Designing a minibinder for a HIT domain-containing protein

The target is a HIT domain-containing protein from Actinomycetota, with this sequence: MPSVFSKIISGDLPGHFVWKDELSVAFLSINPIASGHTLVIPKLEVDHWLDLPPEINAHLVQLAQIIGNAQMVAFNPLRVGMIIAGLEVPHTHLHVIPMEGMQDLDFSRATITADQSELSSNALLLRNTLESNGHSTGL

The starting minibinder has this sequence: MMSEDERIILAELEFVREEVRSGGLNDIQGFVAIEQIMDRMERLGINSELAEKAEEILDEIEERYMEQFYADYREEQ

In silico complex, binder last:
Amino acid sequence: MPSVFSKIISGDLPGHFVWKDELSVAFLSINPIASGHTLVIPKLEVDHWLDLPPEINAHLVQLAQIIGNAQMVAFNPLRVGMIIAGLEVPHTHLHVIPMEGMQDLDFSRATITADQSELSSNALLLRNTLESNGHSTGL
Amino acid sequence: MMSEDERIILAELEFVREEVRSGGLNDIQGFVAIEQIMDRMERLGINSELAEKAEEILDEIEERYMEQFYADYREEQ
Repeated sequence: MPSVFSKIISGDLPGHFVWKDELSVAFLSINPIASGHTLVIPKLEVDHWLDLPPEINAHLVQLAQIIGNAQMVAFNPLRVGMIIAGLEVPHTHLHVIPMEGMQDLDFSRATITADQSELSSNALLLRNTLESNGHSTGL
Repeated sequence: MMSEDERIILAELEFVREEVRSGGLNDIQGFVAIEQIMDRMERLGINSELAEKAEEILDEIEERYMEQFYADYREEQ
């Protein structure tokens, strides 16, 4: 059974993409804890990140850093935080979150649903920032 | 007559549908819950009638996801 993230990756469901490469994608969370909250996700559907091939895990962390550098420019946060939790969706995903404080890592504070035009604008800003930083986003 | 496993599965399917409709679960949570029930039905060898109901609920959740995703376009009309 494909996960909901695999459905978004395949295009069966829409997403606010900011990155696509051969191993992975990145798109905005539709339940953000903070503006610019991005999910970095392997195309390979593996539930627990410890079961991924190590080279895919390394790629995901490298992409998360690329995303985080763009988030620093686009959203001007105090820090960028990263969490791998994985209990809600059985498909590995790295949360990459612009933070103003520790509360921005608290999933109980996640927005029920963000304004879709705000998500679209944040995705565009992030894509433009990634390209200005010298990356080809693959979109 | 449905088996006990089938009765439990039917109740779980209806519970997930009601929780998504009421906002007790968001659409992502709803997707995951239905997919987990469908996986369990497959492991138990449970019949196509409950599988059809599960697919109907999944389709409903997908329509809600799509509607929400495109909501701003409708508001601009």

Nothing here has been measured, and every structure and outcome comes from a computer prediction.

Our first design changes the binder's Phe31 to Asp and Leu58 to Ser, and it scores far below the starting sequence, which remains the current lead. In that lead, Phe31 on the second helix rests against the target's Val4 and Leu13, while Leu58 on the third helix only grazes target Lys7. The variant has no reliable predicted pose. A carboxylate is probably a poor partner for that greasy patch, though losing the leucine could also weaken the binder's fold.

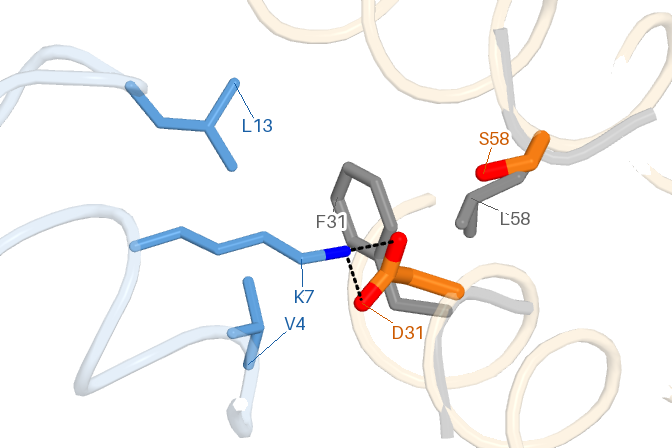
Phe31 to Asp and Leu58 to Ser are shown near target Val4, Lys7 and Leu13, with old side chains in gray, new ones in orange and target residues in blue. In every panel, a dashed line is a polar contact in that particular model; the discussion ignores those that don't recur across predictions.

Next we take Asp39 to Glu and Glu62 to Leu, and predicted binding is reduced. Neither acid at position 39 makes a steady contact with the target here. Glu62, on the third helix, forms a salt bridge with target Lys7 and lies against Leu13. Leucine keeps the nonpolar contact but cannot pair with the charge, which is the likeliest cost. The binder's Tyr70 also loses touch with target Pro14.

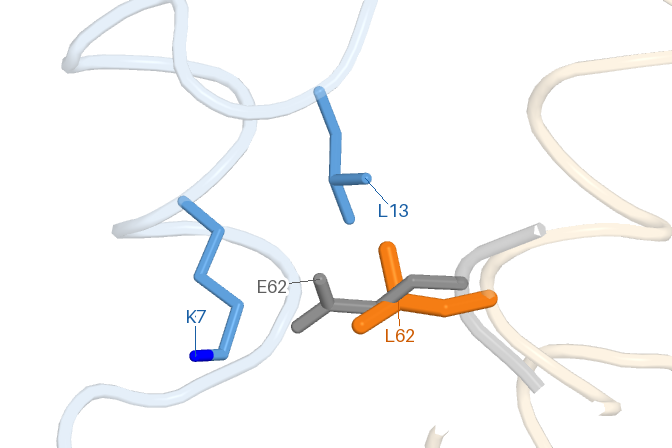
Glu62 to Leu is shown with target Lys7 and Leu13.

With Ile28 to Met alone, the design underperforms the current lead in silico. This second-helix isoleucine sits against target Val4 and Ile30. Methionine keeps both and reaches Phe5 and Val89 as well. Elsewhere, the binder's Val32 and Glu35 gain contacts, while Asp72 loses a hydrogen bond to the backbone of target Gln116. The contacts don't readily explain the result, so notice that touching more of the target is no guarantee of improvement.

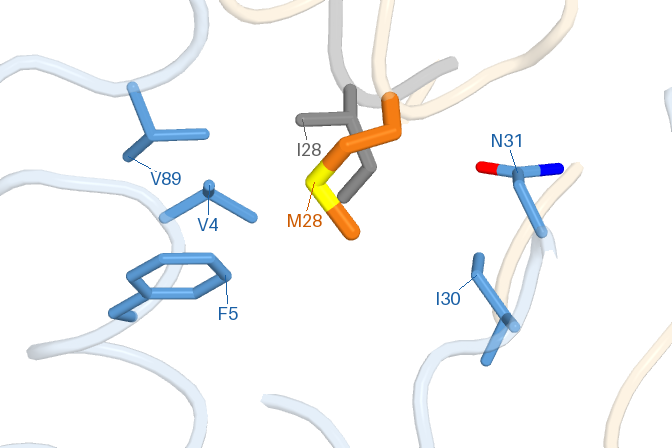
Ile28 to Met is shown among target Val4, Phe5, Ile30, Asn31 and Val89.

Now consider Asn26 to His together with Tyr65 to Gln. This design is expected to be a much weaker binder, and it cannot be placed on the target with confidence. In the current lead, Asn26 hydrogen bonds from a loop to target Asn31. Tyr65, on the third helix, covers target Leu13, Pro14 and Ile30 and hydrogen bonds to the Pro14 backbone. Glutamine can form hydrogen bonds but has no broad ring to bury, so it is a plausible culprit, although we can't separate the two replacements.

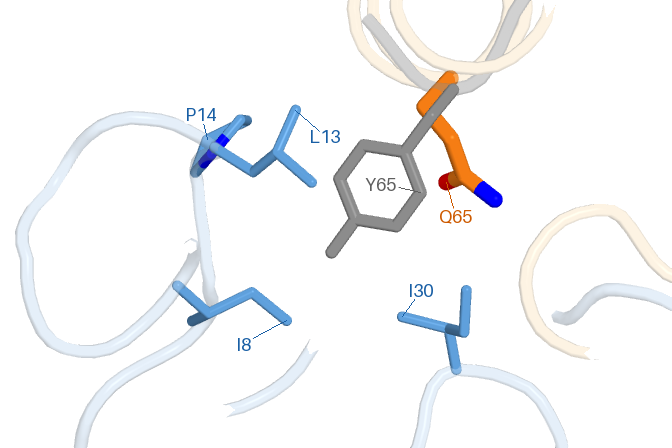
Tyr65 to Gln is laid onto the earlier design's pose, beside target Ile8, Leu13, Pro14 and Ile30.

When Ile28 goes to Val and Asp39 to Lys, predicted binding is essentially unchanged, and we keep the current lead. The shorter valine holds on to target Ile30 and gives up Val4, while Lys39, like the aspartate, finds no lasting partner. Asp72 again loses its bond to target Gln116, so that bond looks dispensable. Position 28 seems to accept a compact, branched side chain more readily than a long, flexible one.

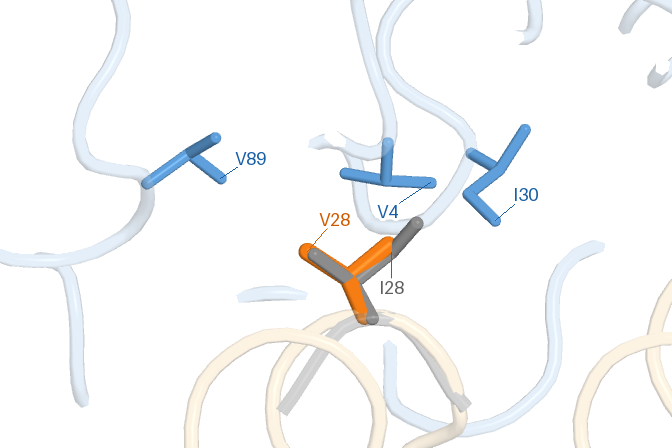
Ile28 to Val is shown with target Val4, Ile30 and Val89.

The following design pairs Gln68 to Asn with Phe69 to Lys, and its predicted affinity is far lower. Both positions lie on the third helix. Gln68 only brushes target Thr113 and Gln116, whereas Phe69 lies across Pro14, Gly15 and His16. No dependable pose emerges for the variant. Trading a flat ring for a flexible, charged chain probably matters more than shortening a peripheral amide.

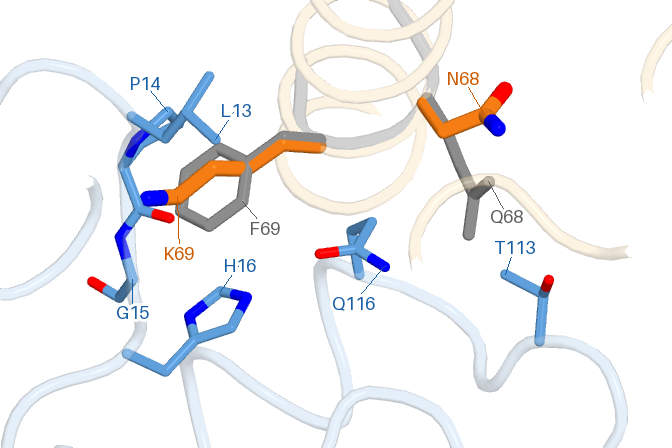
Phe69 to Lys and Gln68 to Asn are laid onto the earlier design's pose, near target Pro14, Gly15, His16, Thr113 and Gln116.

We return to position 31 with Phe31 to Met, which outperforms the starting sequence in silico and becomes the current lead. Methionine touches the same target residues as phenylalanine, Val4 and Leu13, so no new partner accounts for the gain. Perhaps its flexible chain settles between them more comfortably than a rigid ring. Taken with the aspartate design, this suggests that the site wants a hydrophobic residue, which need not be aromatic.

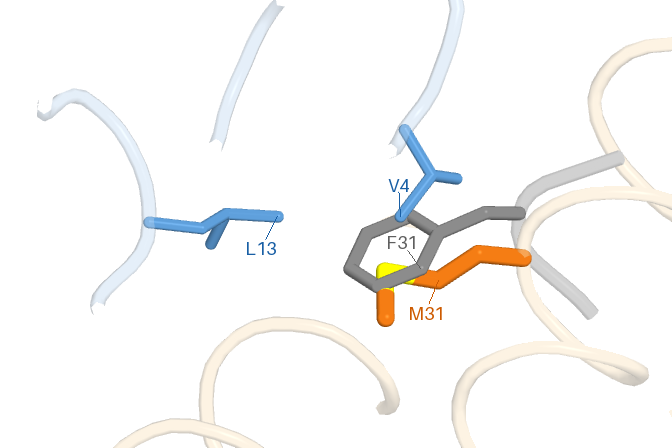
Phe31 to Met is shown with target Val4 and Leu13.

On that background come Val32 to Thr and Glu35 to Leu, both on the second helix. Predicted binding is improved, and we carry both forward. Valine touched target Val89 and Pro90, and threonine keeps only Pro90. Glu35 lay against target Met1 and formed a salt bridge with Lys7, and leucine now packs against both. Lysine has a long hydrocarbon stem, so a nonpolar neighbor may suit it while Glu62 answers its charge. This design alone can't tell us which replacement helps.

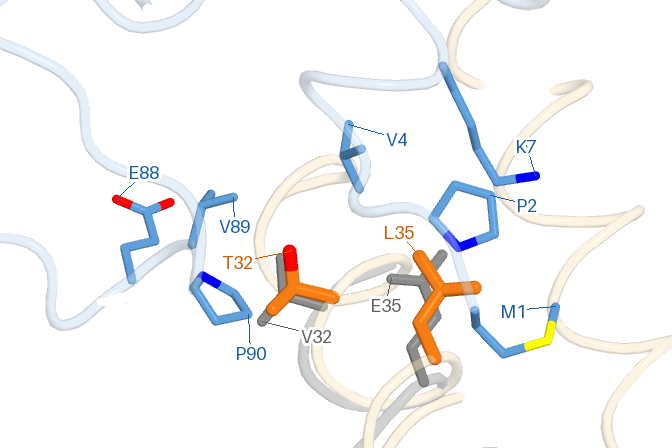
Glu35 to Leu and Val32 to Thr are shown with target Met1, Val4, Lys7, Val89 and Pro90.

Then we try Leu35 to Phe with Asn47 to Asp, and the design scores far below the current lead. The ring retains target Met1 and Lys7 and adds Val4, which the binder's Ile28 also regains. Position 47, in a loop, has no stable target contact before or after. The contacts offer no clear explanation. The ring may be too bulky for this spot, or the new charge may disturb the binder.

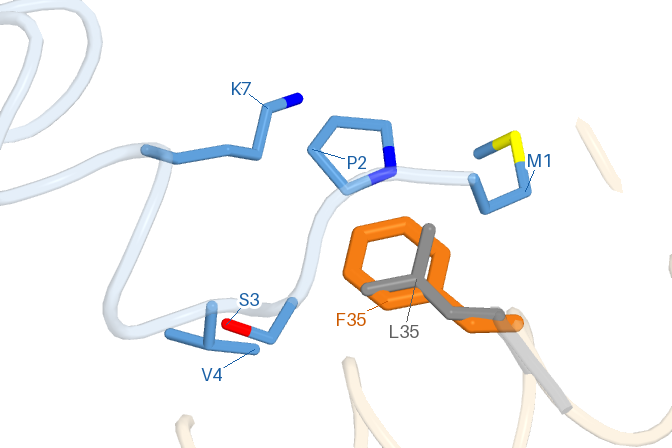
Leu35 to Phe is shown with target Met1, Pro2, Ser3, Val4 and Lys7.

Combining Asn26 to Ser with Phe69 to Ile gives a much lower predicted affinity. Serine preserves the hydrogen bond to target Asn31, though it no longer packs against that residue. Isoleucine keeps target Pro14 and picks up Ile30, but leaves Gly15 and His16 uncovered. If position 69 is responsible, being hydrophobic is not enough there, and the shape of the ring matters.

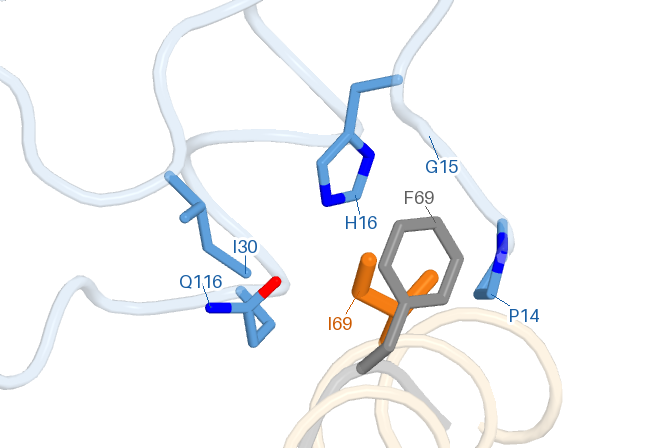
Phe69 to Ile is shown with target Pro14, Gly15, His16, Ile30 and Gln116.

Our next design, Met66 to Lys with Gln68 to Asn, is expected to be a stronger binder and takes over as the current lead. On the third helix, Met66 touched target Pro14, and lysine lies against Leu13 instead. Its charge might complement the nearby target Asp12, but no salt bridge is seen. Asn68 just skims target Gln116, and the binder's Asn26 loses its packing against Asn31. We can't assign the gain to either replacement, but Asn68 is tolerated here, which points to Lys69 as the earlier problem.

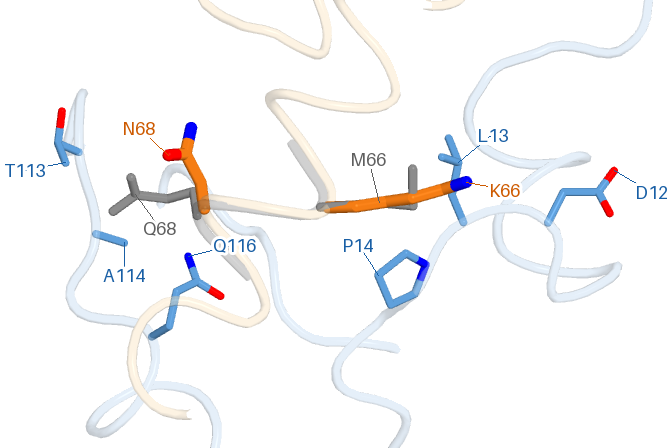
Met66 to Lys and Gln68 to Asn are shown with target Asp12, Leu13, Pro14, Thr113, Ala114 and Gln116.

Asn47 to Thr, on its own, scores about level with the current lead and is not kept. Neither loop residue engages the target steadily, and a contact gained between the binder's Asp72 and target Ser117 brings no evident benefit. This tolerance hints that Phe35 was the trouble in the design containing Asp47, although threonine doesn't test the effect of a charge.

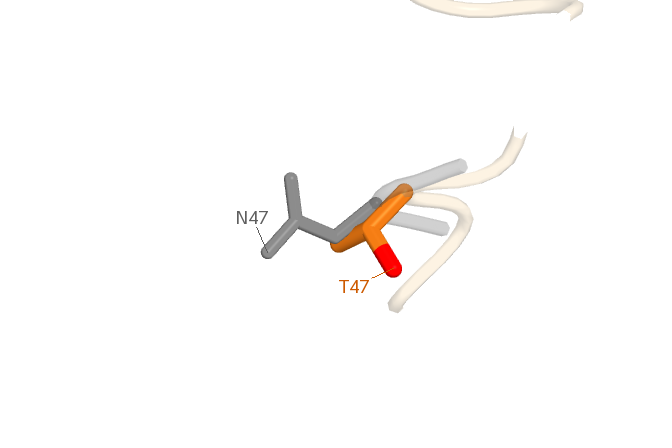
Asn47 to Thr is shown, with no target residue close enough to be drawn.

With Phe69 to Ser, predicted binding is sharply reduced. Serine reaches only target Pro14, leaving Gly15 and His16 behind. The binder's Gln29 gains a hydrogen bond to target Glu88 and Asn26 packs against Asn31 again, while Leu35 loses a contact with Ser3. Because this replacement comes alone, it is our cleanest evidence that Phe69 matters, presumably because its ring spans that stretch of target loop.

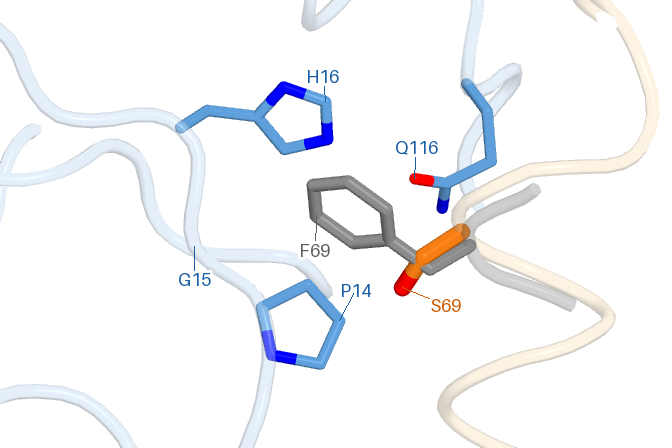
Phe69 to Ser is shown with target Pro14, Gly15, His16 and Gln116.

Now take Glu62 to Ala and Tyr65 to Arg. The design underperforms badly in silico, with no trustworthy pose. Alanine cannot make the salt bridge to target Lys7, and arginine puts a charge where the tyrosine ring covered Leu13, Pro14 and Ile30. Either could be costly. Both positions also changed in earlier designs that scored below their lead, though never alone.

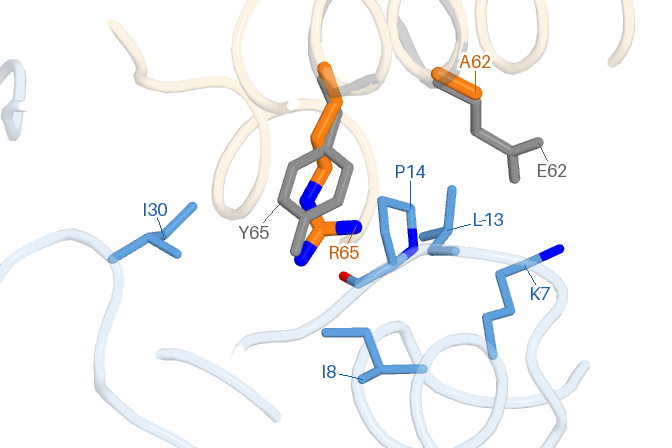
Tyr65 to Arg and Glu62 to Ala are laid onto the earlier design's pose, near target Lys7, Ile8, Leu13, Pro14 and Ile30.

Changing Thr32 to Val restores the original residue, and predicted affinity stays about the same, so the current lead stands. Valine regains target Val89 alongside Pro90. Meanwhile, the binder's Leu35 loses target Ser3, and Asp39 loses the packing and backbone hydrogen bond that it makes with Met1 in the current lead. Since either residue serves at position 32, Leu35 probably supplied the gain when those two replacements arrived together.

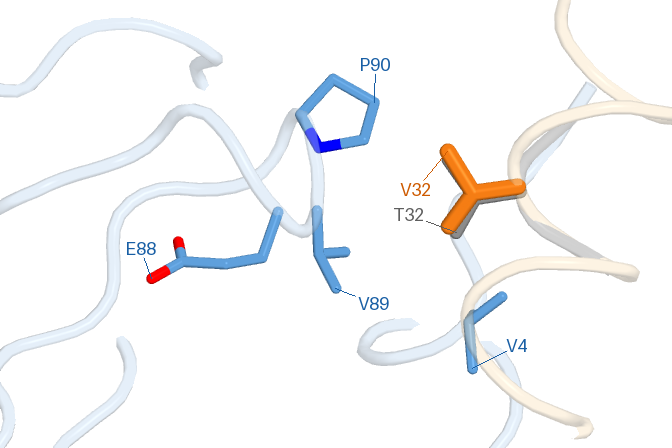
Thr32 to Val is shown with target Val4, Glu88, Val89 and Pro90.

For Gly24 to Arg with Leu25 to Lys, predicted binding is effectively unchanged, and we keep neither. These loop positions have no consistent contact with the target in either form. The added positive charges apparently find nothing to pair with across the interface.

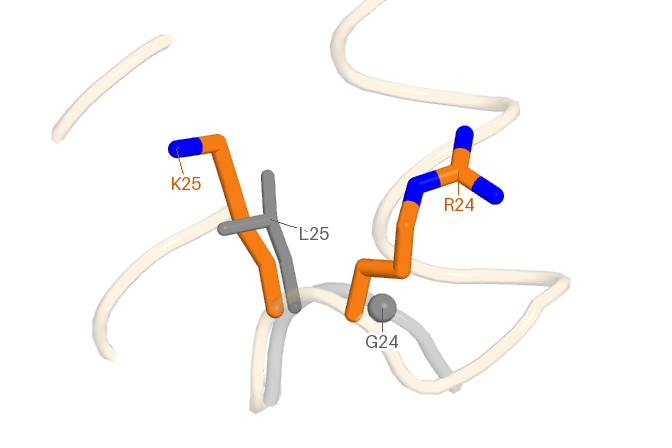
Gly24 to Arg and Leu25 to Lys are shown, with no target residue near enough to be drawn.

A design with Leu35 to Met and Phe69 to Tyr scores below the current lead. Methionine keeps target Met1 and Lys7 and exchanges Ser3 for Val4. Tyrosine preserves the ring's contacts and adds a hydrogen bond to the backbone of target Gly15. The binder's Asn26 and Asp72 gain packing, while Asp39 loses its hydrogen bond to target Met1. These shifts don't identify a cause, and the extra bond from tyrosine is not enough to carry the pair.

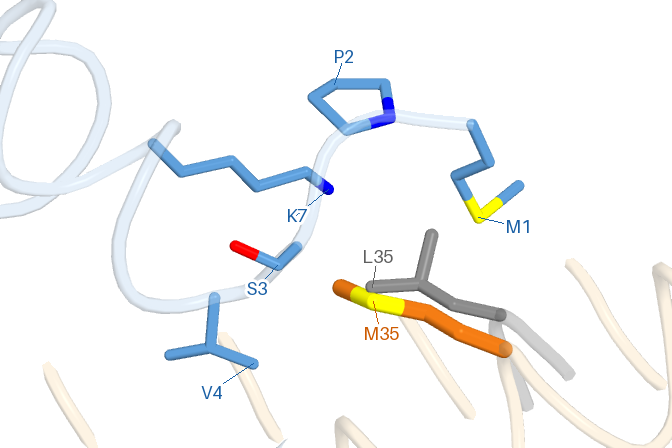
Leu35 to Met is shown with target Met1, Pro2, Ser3, Val4 and Lys7.

The best design overall therefore carries Phe31 to Met, Val32 to Thr, Glu35 to Leu, Met66 to Lys and Gln68 to Asn. It is expected to be a much stronger binder than the starting sequence, and its interface is predicted with confidence.

Here is its sequence: MMSEDERIILAELEFVREEVRSGGLNDIQGMTAILQIMDRMERLGINSELAEKAEEILDEIEERYKENFYADYREEQ

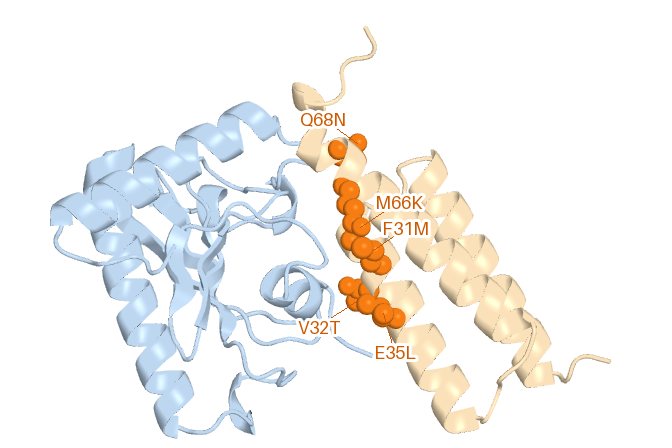
The whole final complex is shown with the target in pale blue, the binder in pale orange and the side chains that differ from the start as orange spheres.

So what does this target want? The predictions favor a third helix that lays aromatic rings over the target loop from Leu13 to His16. Phe69 has the most direct support, and Tyr65, which also hydrogen bonds to the Pro14 backbone, appears important from paired replacements. They also favor an acid at binder position 62 to meet target Lys7. Lys66 and Asn68 are preferred as a pair.

On the second helix, the predictions favor moderately sized nonpolar side chains: isoleucine or valine at 28 against target Ile30, methionine at 31 against Val4 and Leu13, and leucine at 35 against Met1 and Lys7. Position 32 accepts threonine or valine beside target Pro90, and loop positions 24, 25 and 47 offered no gain. The predictions argue against methionine at 28 and serine at 69. With less certainty, they argue against a charge at 31, a bulky ring at 35, and giving up the acid at 62 or the aromatic rings at 65 and 69.